# Mutating a minibinder against a CYTH domain-containing protein

The target was a CYTH domain-containing protein.

Target sequence: MEIERKFLVRKLPNLAGIRKVVYERYYLYKGNGIEIRIQKKMNRYEFERKIETTHLSRETQKFEITKQEFEFLKGQASEALVRDSYLISENPEVSIKIYHGRFEGLMRAEVEFKTEEEAEKFSAPEWFGSEISNSSLGRDSKLIDLTDEEFATELKVAV

Starting minibinder: NEADEIKEIIVRIGERFVEDADDDSKARFRERLQDILEDLDEQFERGASATEFIKEFIQAIVEVALRQ

Predicted complex (target, then binder):
């Protein structure tokens, strides 16, 4: 069970020395509160299913697949969504996602909590921007459906 | 051959997916998967592509997930 709040990054912190994890993500299905996706995470390939449980939480099933299985499934997938992920702190877990390709310019901070109470009490640091937990910028499955014009508009409005 | 390779991929991923499901969900998924596999042999003889089987396989996964 994942409980998260998501924000734009107003001022990027120093990432020197923090491990960069590169993701290349593809969607196979989205609908009815269900997402099925595959991804290359560095040198590993994963299959993932998410089911929405509340507006802030989802159940996730994820397992490793082979490169051959990944390439087979990719033939029916969406376009690629490429992002870098940096884990910058724990308790609460804070990670920064930096997007590339046609989503260049999006930098997202994701905060994962153990409880909804912790999520409600969380006070964002000054270097976070607007909260985007419920916007198209806050969920990769919605982000990938935006046209380039819609993406530019969403990013400008959210500031 | 290509048909056998596709069957192996679908079976392996499908079994990993339902590994933790209850017995009824496993049985229904496996029955649906068997139908997909049987149809694959017939359609490959007619020159069908792998794309349609990916779609059917994903739909079978969705059907299990919707019962959750």
């Amino acid at each position: 069970m994942e409980i998260e709040r998501k924000f734009l990054v107003r001022k990027l912190p120093n990432l020197a020395g923090i491990r960069k994890v590169v993701y290349e993500r593809y969607y196979l299905y989205k609908g009815n509160g269900i997402e099925i996706r595959i991804q290359k995470k560095m040198n590993r390939y994963e299959f993932e299913r998410k089911i929405e449980t509340t507006h802030l939480s989802r159940e996730t099933q994820k397992f490793e697949i082979t490169k051959q299985e990944f390439e087979f499934l990719k033939g029916q997938a969406s376009e690629a969504l490429v992002r870098d992920s940096y884990l910058i702190s724990e308790n609460p877990e804070v990670s920064i996602k930096i997007y590339h390709g046609r989503f260049e310019g999006l930098m997202r901070a994701e905060v994962e909590f153990k409880t909804e109470e912790e999520a409600e009490k969380f006070s964002a640091p000054e270097w976070f921007g607007s909260e985007i937990s419920n916007s198209s910028l806050g969920r990769d499955s919605k982000l990938i459906d935006l046209t380039d014009e819609e993406f530019a508009t969403e990013l400008k409005v959210a500031v | 051959n290509e048909a056998d390779e596709i069957k192996e991929i679908i079976v392996r991923i499908g079994e990993r997916f339902v590994e933790d499901a209850d017995d009824d969900s496993k049985a229904r998924f496996r029955e649906r998967l068997q139908d997909i596999l049987e149809d694959l042999d017939e359609q490959f003889e007619r020159g069908a592509s792998a794309t349609e089987f990916i779609k059917e396989f994903i739909q079978a996964i969705v059907e299990v997930a919707l019962r959750q």

All structures and binding effects described here were predicted by computer, and none was measured.

1. The first mutant combined E5A, I10L, R12Y and F17N, and predicted affinity fell far below that of the starting design. Binder Ala5 lost the hydrogen bond to target Gln68, and Leu10 lost a faint contact with target Phe72. Tyr12 traded a salt bridge with target Glu69 for a hydrogen bond to the Glu64 backbone. Phe17 had rested against target Arg49, Gln61 and Phe63, whereas the smaller Asn17 packed only on Phe63 and made a backbone hydrogen bond to Arg49. The starting design remained the running best.

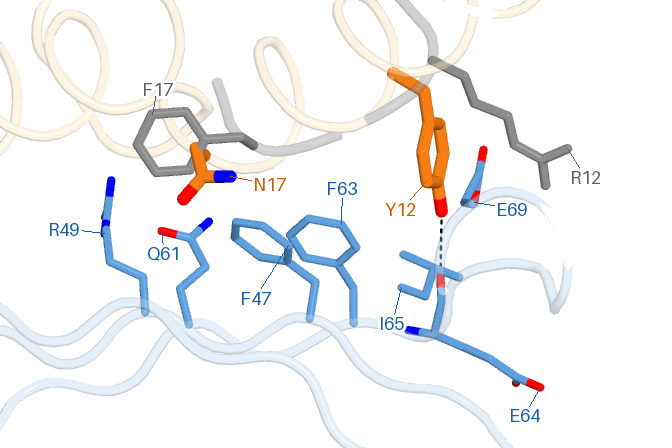
F17N and R12Y are shown with old side chains in gray, new ones in orange, and target residues, including Arg49, Phe63 and Glu69, in blue. These views use one predicted model apiece and draw its polar contacts as dashes; a bond that most other predictions lack is treated as absent in the text.

2. I13V was predicted to improve binding. Valine, one carbon smaller than isoleucine, still touched target Phe47, Phe63 and Glu69 but no longer reached Leu73. Binder Phe57 now met that leucine, and binder Arg16 gained contact with target Ile65, so the smaller side chain may have let its neighbors settle closer. This mutant became the running best.

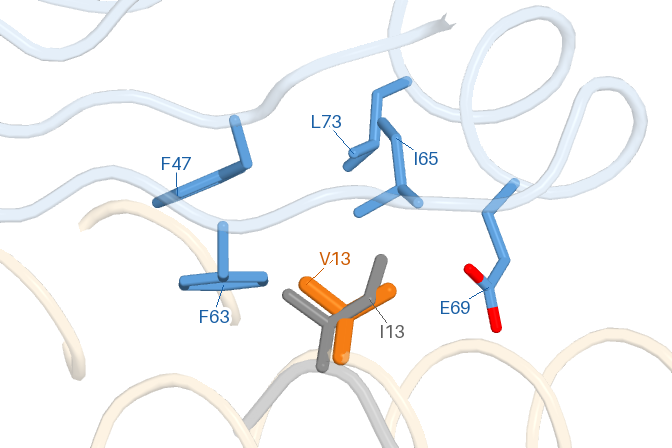
I13V is shown among target Phe47, Phe63, Glu69 and Leu73.

3. With R16Y and A65L, predicted affinity fell sharply. Binder Arg16 had lain against target Phe63 and Ile65, hydrogen-bonded to the Glu64 backbone and formed a salt bridge with Glu69. The uncharged tyrosine kept only Phe63 from that set, adding a backbone hydrogen bond to target Gln61. Binder Leu65 touched target Ile34 and Arg49 just as alanine had, making position 16 the likelier cause, though neither mutation was tried alone.

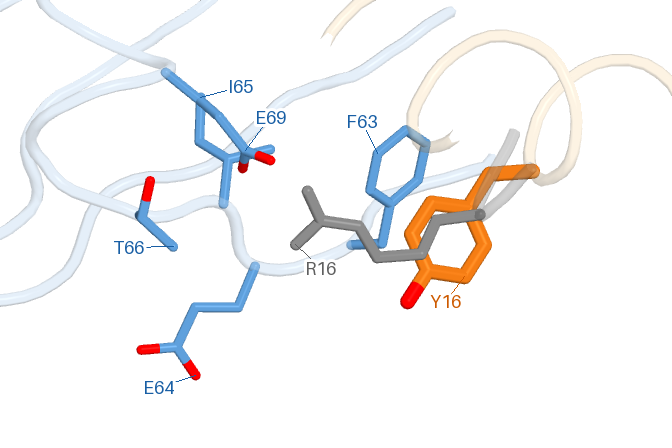
R16Y is shown beside target Phe63, Glu64, Ile65 and Glu69.

4. I54M, in the binder's third helix, was predicted to diminish binding. Methionine kept isoleucine's contacts with target Phe72 and Gln76 and also reached Leu73. However, binder Phe57 lost that same leucine, while binder Arg16 and Lys55 parted from target Ile65 and Gln76, respectively. The longer side chain may have gained its contact at the expense of others.

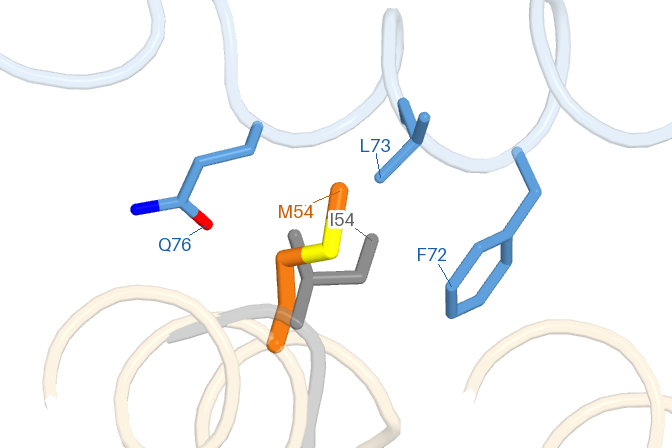
I54M is shown with target Phe72, Leu73 and Gln76.

5. Together, I9V, V13I, R16Y and F17Y were predicted to impair binding severely. Binder Val9 retained target Glu69 but fell short of Gln68 and Phe72, and the restored Ile13 touched only target Phe47 and Phe63. Tyr16 again lacked arginine's polar contacts, while Tyr17 hydrogen-bonded to target Arg49 but left Gln61 and Phe63. A new hydrogen bond from binder Thr51 to target Gln76 apparently could not offset these losses along the first helix.

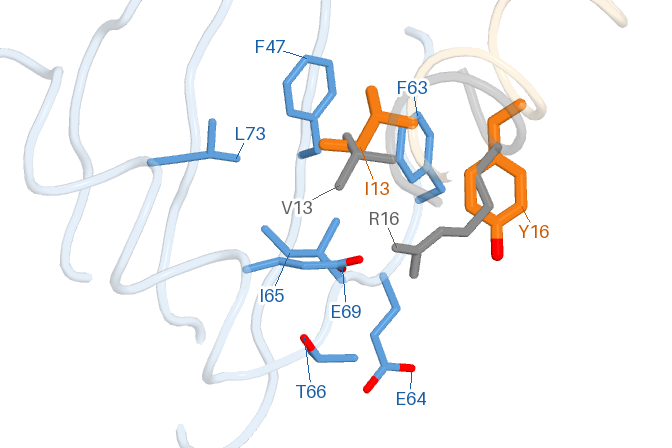
V13I and R16Y are shown near target Phe47, Phe63, Glu64 and Glu69.

6. The next mutant carried R12E, F17P, V62A and L66N, and its predicted affinity fell steeply. It could not be placed reliably on the target, so any explanation rests on chemistry. Binder Glu12 could repel target Glu69, and proline could distort the first helix. Ala62 and Asn66 also offered less hydrophobic surface where the binder had touched target Tyr29 and Ile34.

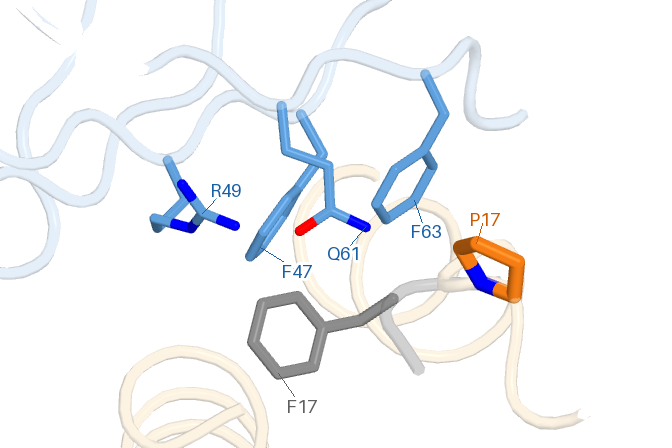
F17P is shown near target Arg49, Gln61 and Phe63, with the mutant laid onto the earlier design's pose.

7. V64H left predicted affinity about the same. Neither valine nor histidine made a lasting contact with the target from this third-helix position, which probably explains the tolerance. The adjacent binder Ala65 lost touch with target Ile34 at no evident cost. The mutation was not carried forward.

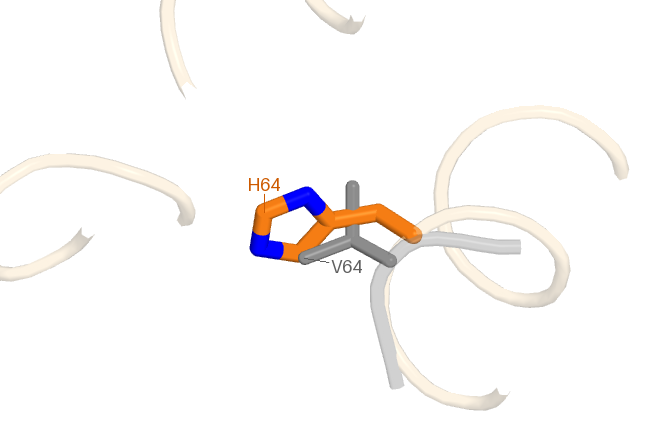
V64H is shown on the binder, with no target residue close enough to draw.

8. Pairing V13F with R16K was predicted to diminish binding greatly. Binder Phe13 added target Ile65 and Leu73 to valine's contacts, but binder Phe57 lost Leu73 and Ile9 lost target Gln68. Lys16, although still positive, kept neither the salt bridge to target Glu69 nor the hydrogen bond to the Glu64 backbone. Crowding by the ring, the loss of arginine's branched hydrogen-bonding tip, or both could have been responsible.

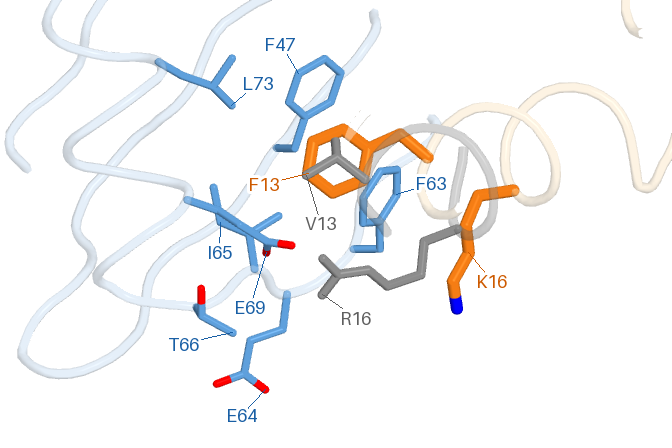
V13F and R16K are shown with target Phe47, Phe63, Ile65, Glu69 and Leu73.

9. After R12I, F17Y, A65R and L66D were introduced, predicted affinity fell a long way. Binder Ile12 gave up the salt bridge to target Glu69, while Tyr17 kept much of phenylalanine's packing. On the third helix, Arg65 hydrogen-bonded to target Gln61 but brought a positive charge close to target Arg49, a likely source of repulsion. Binder Asp66 only grazed target Ile34, where leucine had made a hydrophobic contact.

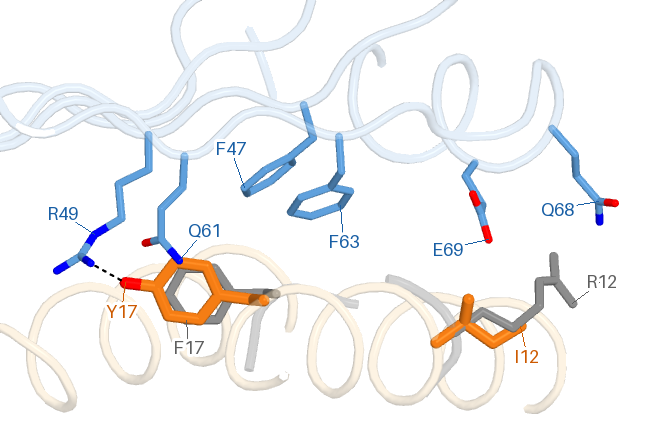
F17Y and R12I are shown alongside target Arg49, Gln61, Phe63 and Glu69.

10. A50K was predicted to leave binding essentially unchanged. Both alanine and lysine only brushed target Phe72, and the added charge found no partner. The running best still carried I13V alone.

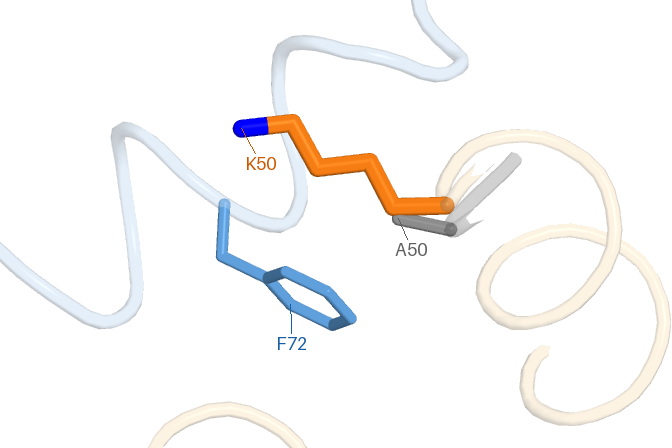
A50K is shown next to target Phe72.

11. The double mutation R12Y and R16Y was predicted to impair binding heavily. Both binder arginines had formed salt bridges with target Glu69, which neutral tyrosines cannot do. Leaving that glutamate without a charged partner is a plausible cause, but the modelled complex was too uncertain to show the new contacts.

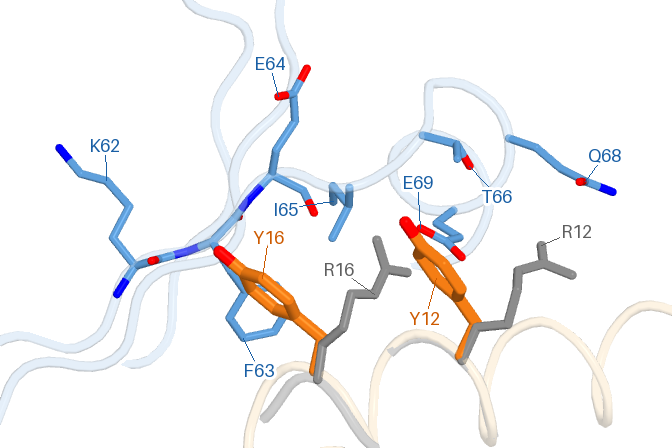
R16Y and R12Y are shown near target Phe63, Glu64 and Glu69, with the mutant laid onto the earlier design's pose.

12. With F17H alone, predicted affinity fell markedly. Histidine still lay against target Arg49, kept the backbone hydrogen bond to Gln61 and added another hydrogen bond to that residue. It no longer packed against target Phe63 or Gln61, however, and binder Arg16 lost target Ile65. This patch seemed to favor a larger, hydrophobic ring over an extra polar contact.

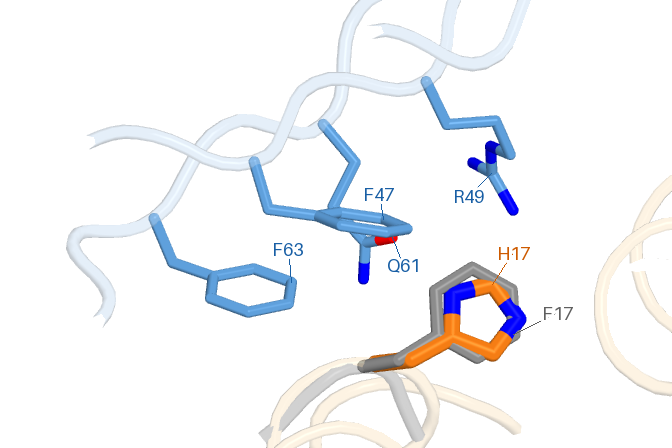
F17H is shown among target Phe47, Arg49, Gln61 and Phe63.

13. A mutant bearing I6L, R12E, F57M and L66F was predicted to diminish binding drastically. The original binder residues had met target Phe72, Glu69, Leu73 and Ile34, respectively, but no dependable arrangement emerged for their replacements. Charge reversal beside Glu69 was again a suspect, although the reshaped hydrophobic side chains could also have contributed.

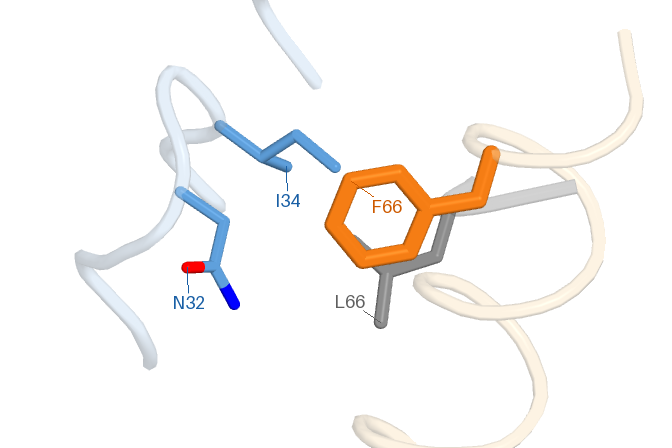
L66F is shown with target Asn32 and Ile34.

14. Combining F17W, T51Q, I58F and Q68W made predicted affinity fall far below the running best. Binder Trp17 gained target Phe47 but stopped packing on Gln61, and binder Phe58 reached beyond target Leu28 to Ile36 and Phe47. Binder Gln51 made a backbone hydrogen bond to target Gln76, while the terminal Trp68 hardly met the target. Meanwhile, binder Ile9, Lys55 and Phe57 lost target Gln68, Gln76 and Leu73, respectively, suggesting that the added bulk disturbed the fit elsewhere.

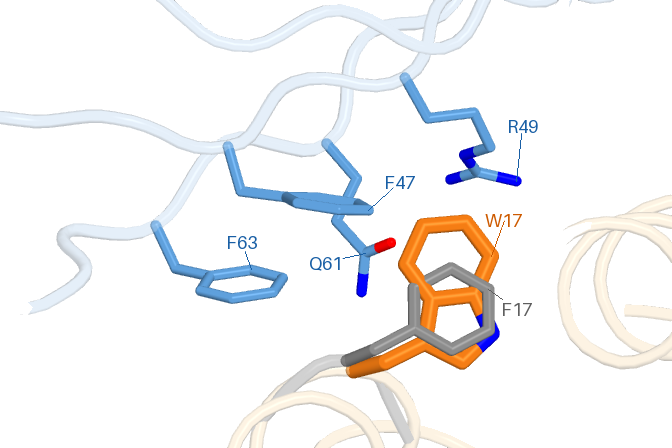
F17W is shown beside target Phe47, Arg49, Gln61 and Phe63.

15. R12S together with A50K was predicted to boost binding. Binder Ser12 replaced the salt bridge to target Glu69 with a hydrogen bond, and Lys50 still only skimmed target Phe72. Because A50K alone had changed little, the gain probably came from R12S, by itself or in concert with the lysine. With binder Arg16 already pairing with Glu69, a short polar side chain may have served better than a second long, flexible one. Both mutations entered the running best.

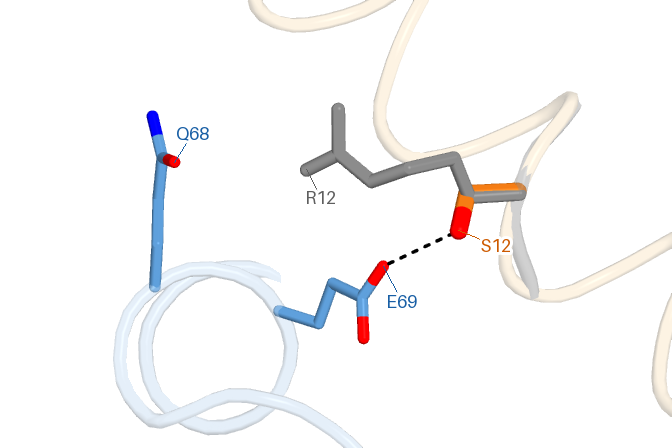
R12S is shown near target Gln68 and Glu69.

16. When E2L, I10F, V11T and T51N were added, predicted affinity rose. Binder Leu2 reached target Phe72, which glutamate had not, Phe10 kept isoleucine's contact with that ring, and binder Glu5 joined them. Binder Asn51 turned a faint contact into a hydrogen bond to the backbone of target Gly75, although binder Ile54 lost touch with that glycine. Thr11, like valine before it, made no steady contact. Fuller burial of Phe72 and the new hydrogen bond were both plausible causes, but neither was isolated. All four mutations were kept.

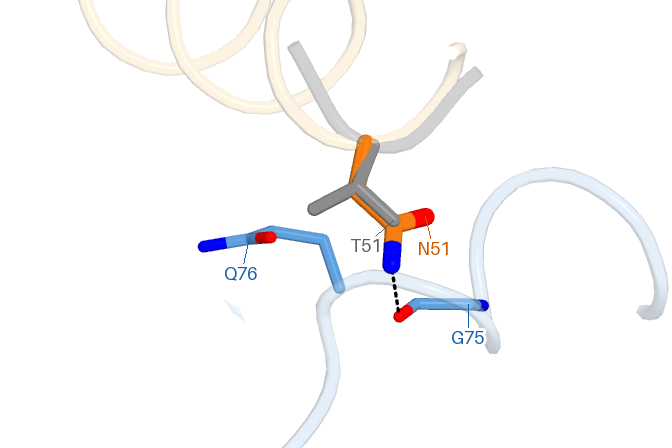
T51N is shown with target Gly75 and Gln76.

That last mutant was the best design overall. It carried E2L, I10F, V11T, R12S, I13V, A50K and T51N, its modelled interface was confident, and its predicted affinity stood far above that of the starting design.

Final minibinder: NLADEIKEIFTSVGERFVEDADDDSKARFRERLQDILEDLDEQFERGASKNEFIKEFIQAIVEVALRQ

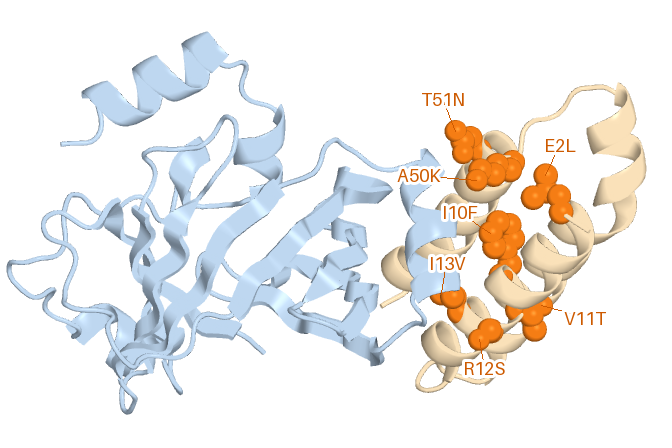
The whole final complex is shown with the target in pale blue, the binder in pale orange and the side chains that differ from the start as orange spheres.

On the binder's first helix, the predictions favored Val13, Arg16 and Phe17 around target Phe63. Single mutations gave the clearest evidence: valine outperformed isoleucine at position 13, and phenylalanine far outperformed histidine at 17. Arg16 combined packing, a hydrogen bond to the target backbone and a salt bridge to target Glu69. Every mutant replacing it fared far worse, though each carried other mutations too. A small hydrogen-bonding serine suited position 12, and the best design surrounded target Phe72 with hydrophobic side chains at binder positions 2, 6, 9 and 10.

On the third helix, the predictions favored isoleucine over methionine at position 54, with binder Phe57 resting on target Leu73. The best design kept nonpolar residues at binder positions 58, 61, 62, 65 and 66 over target Leu28, Tyr29, Ile34 and Ile36, and placed a hydrogen-bonding asparagine at 51. Mutants with several changes suggested, less firmly, avoiding a negative charge beside target Glu69, a positive charge beside target Arg49, and extra bulk at binder positions 13, 17 and 58. Overall, the predictions favored side chains that fitted together at the interface over larger ones that reached farther while their neighbors lost contact.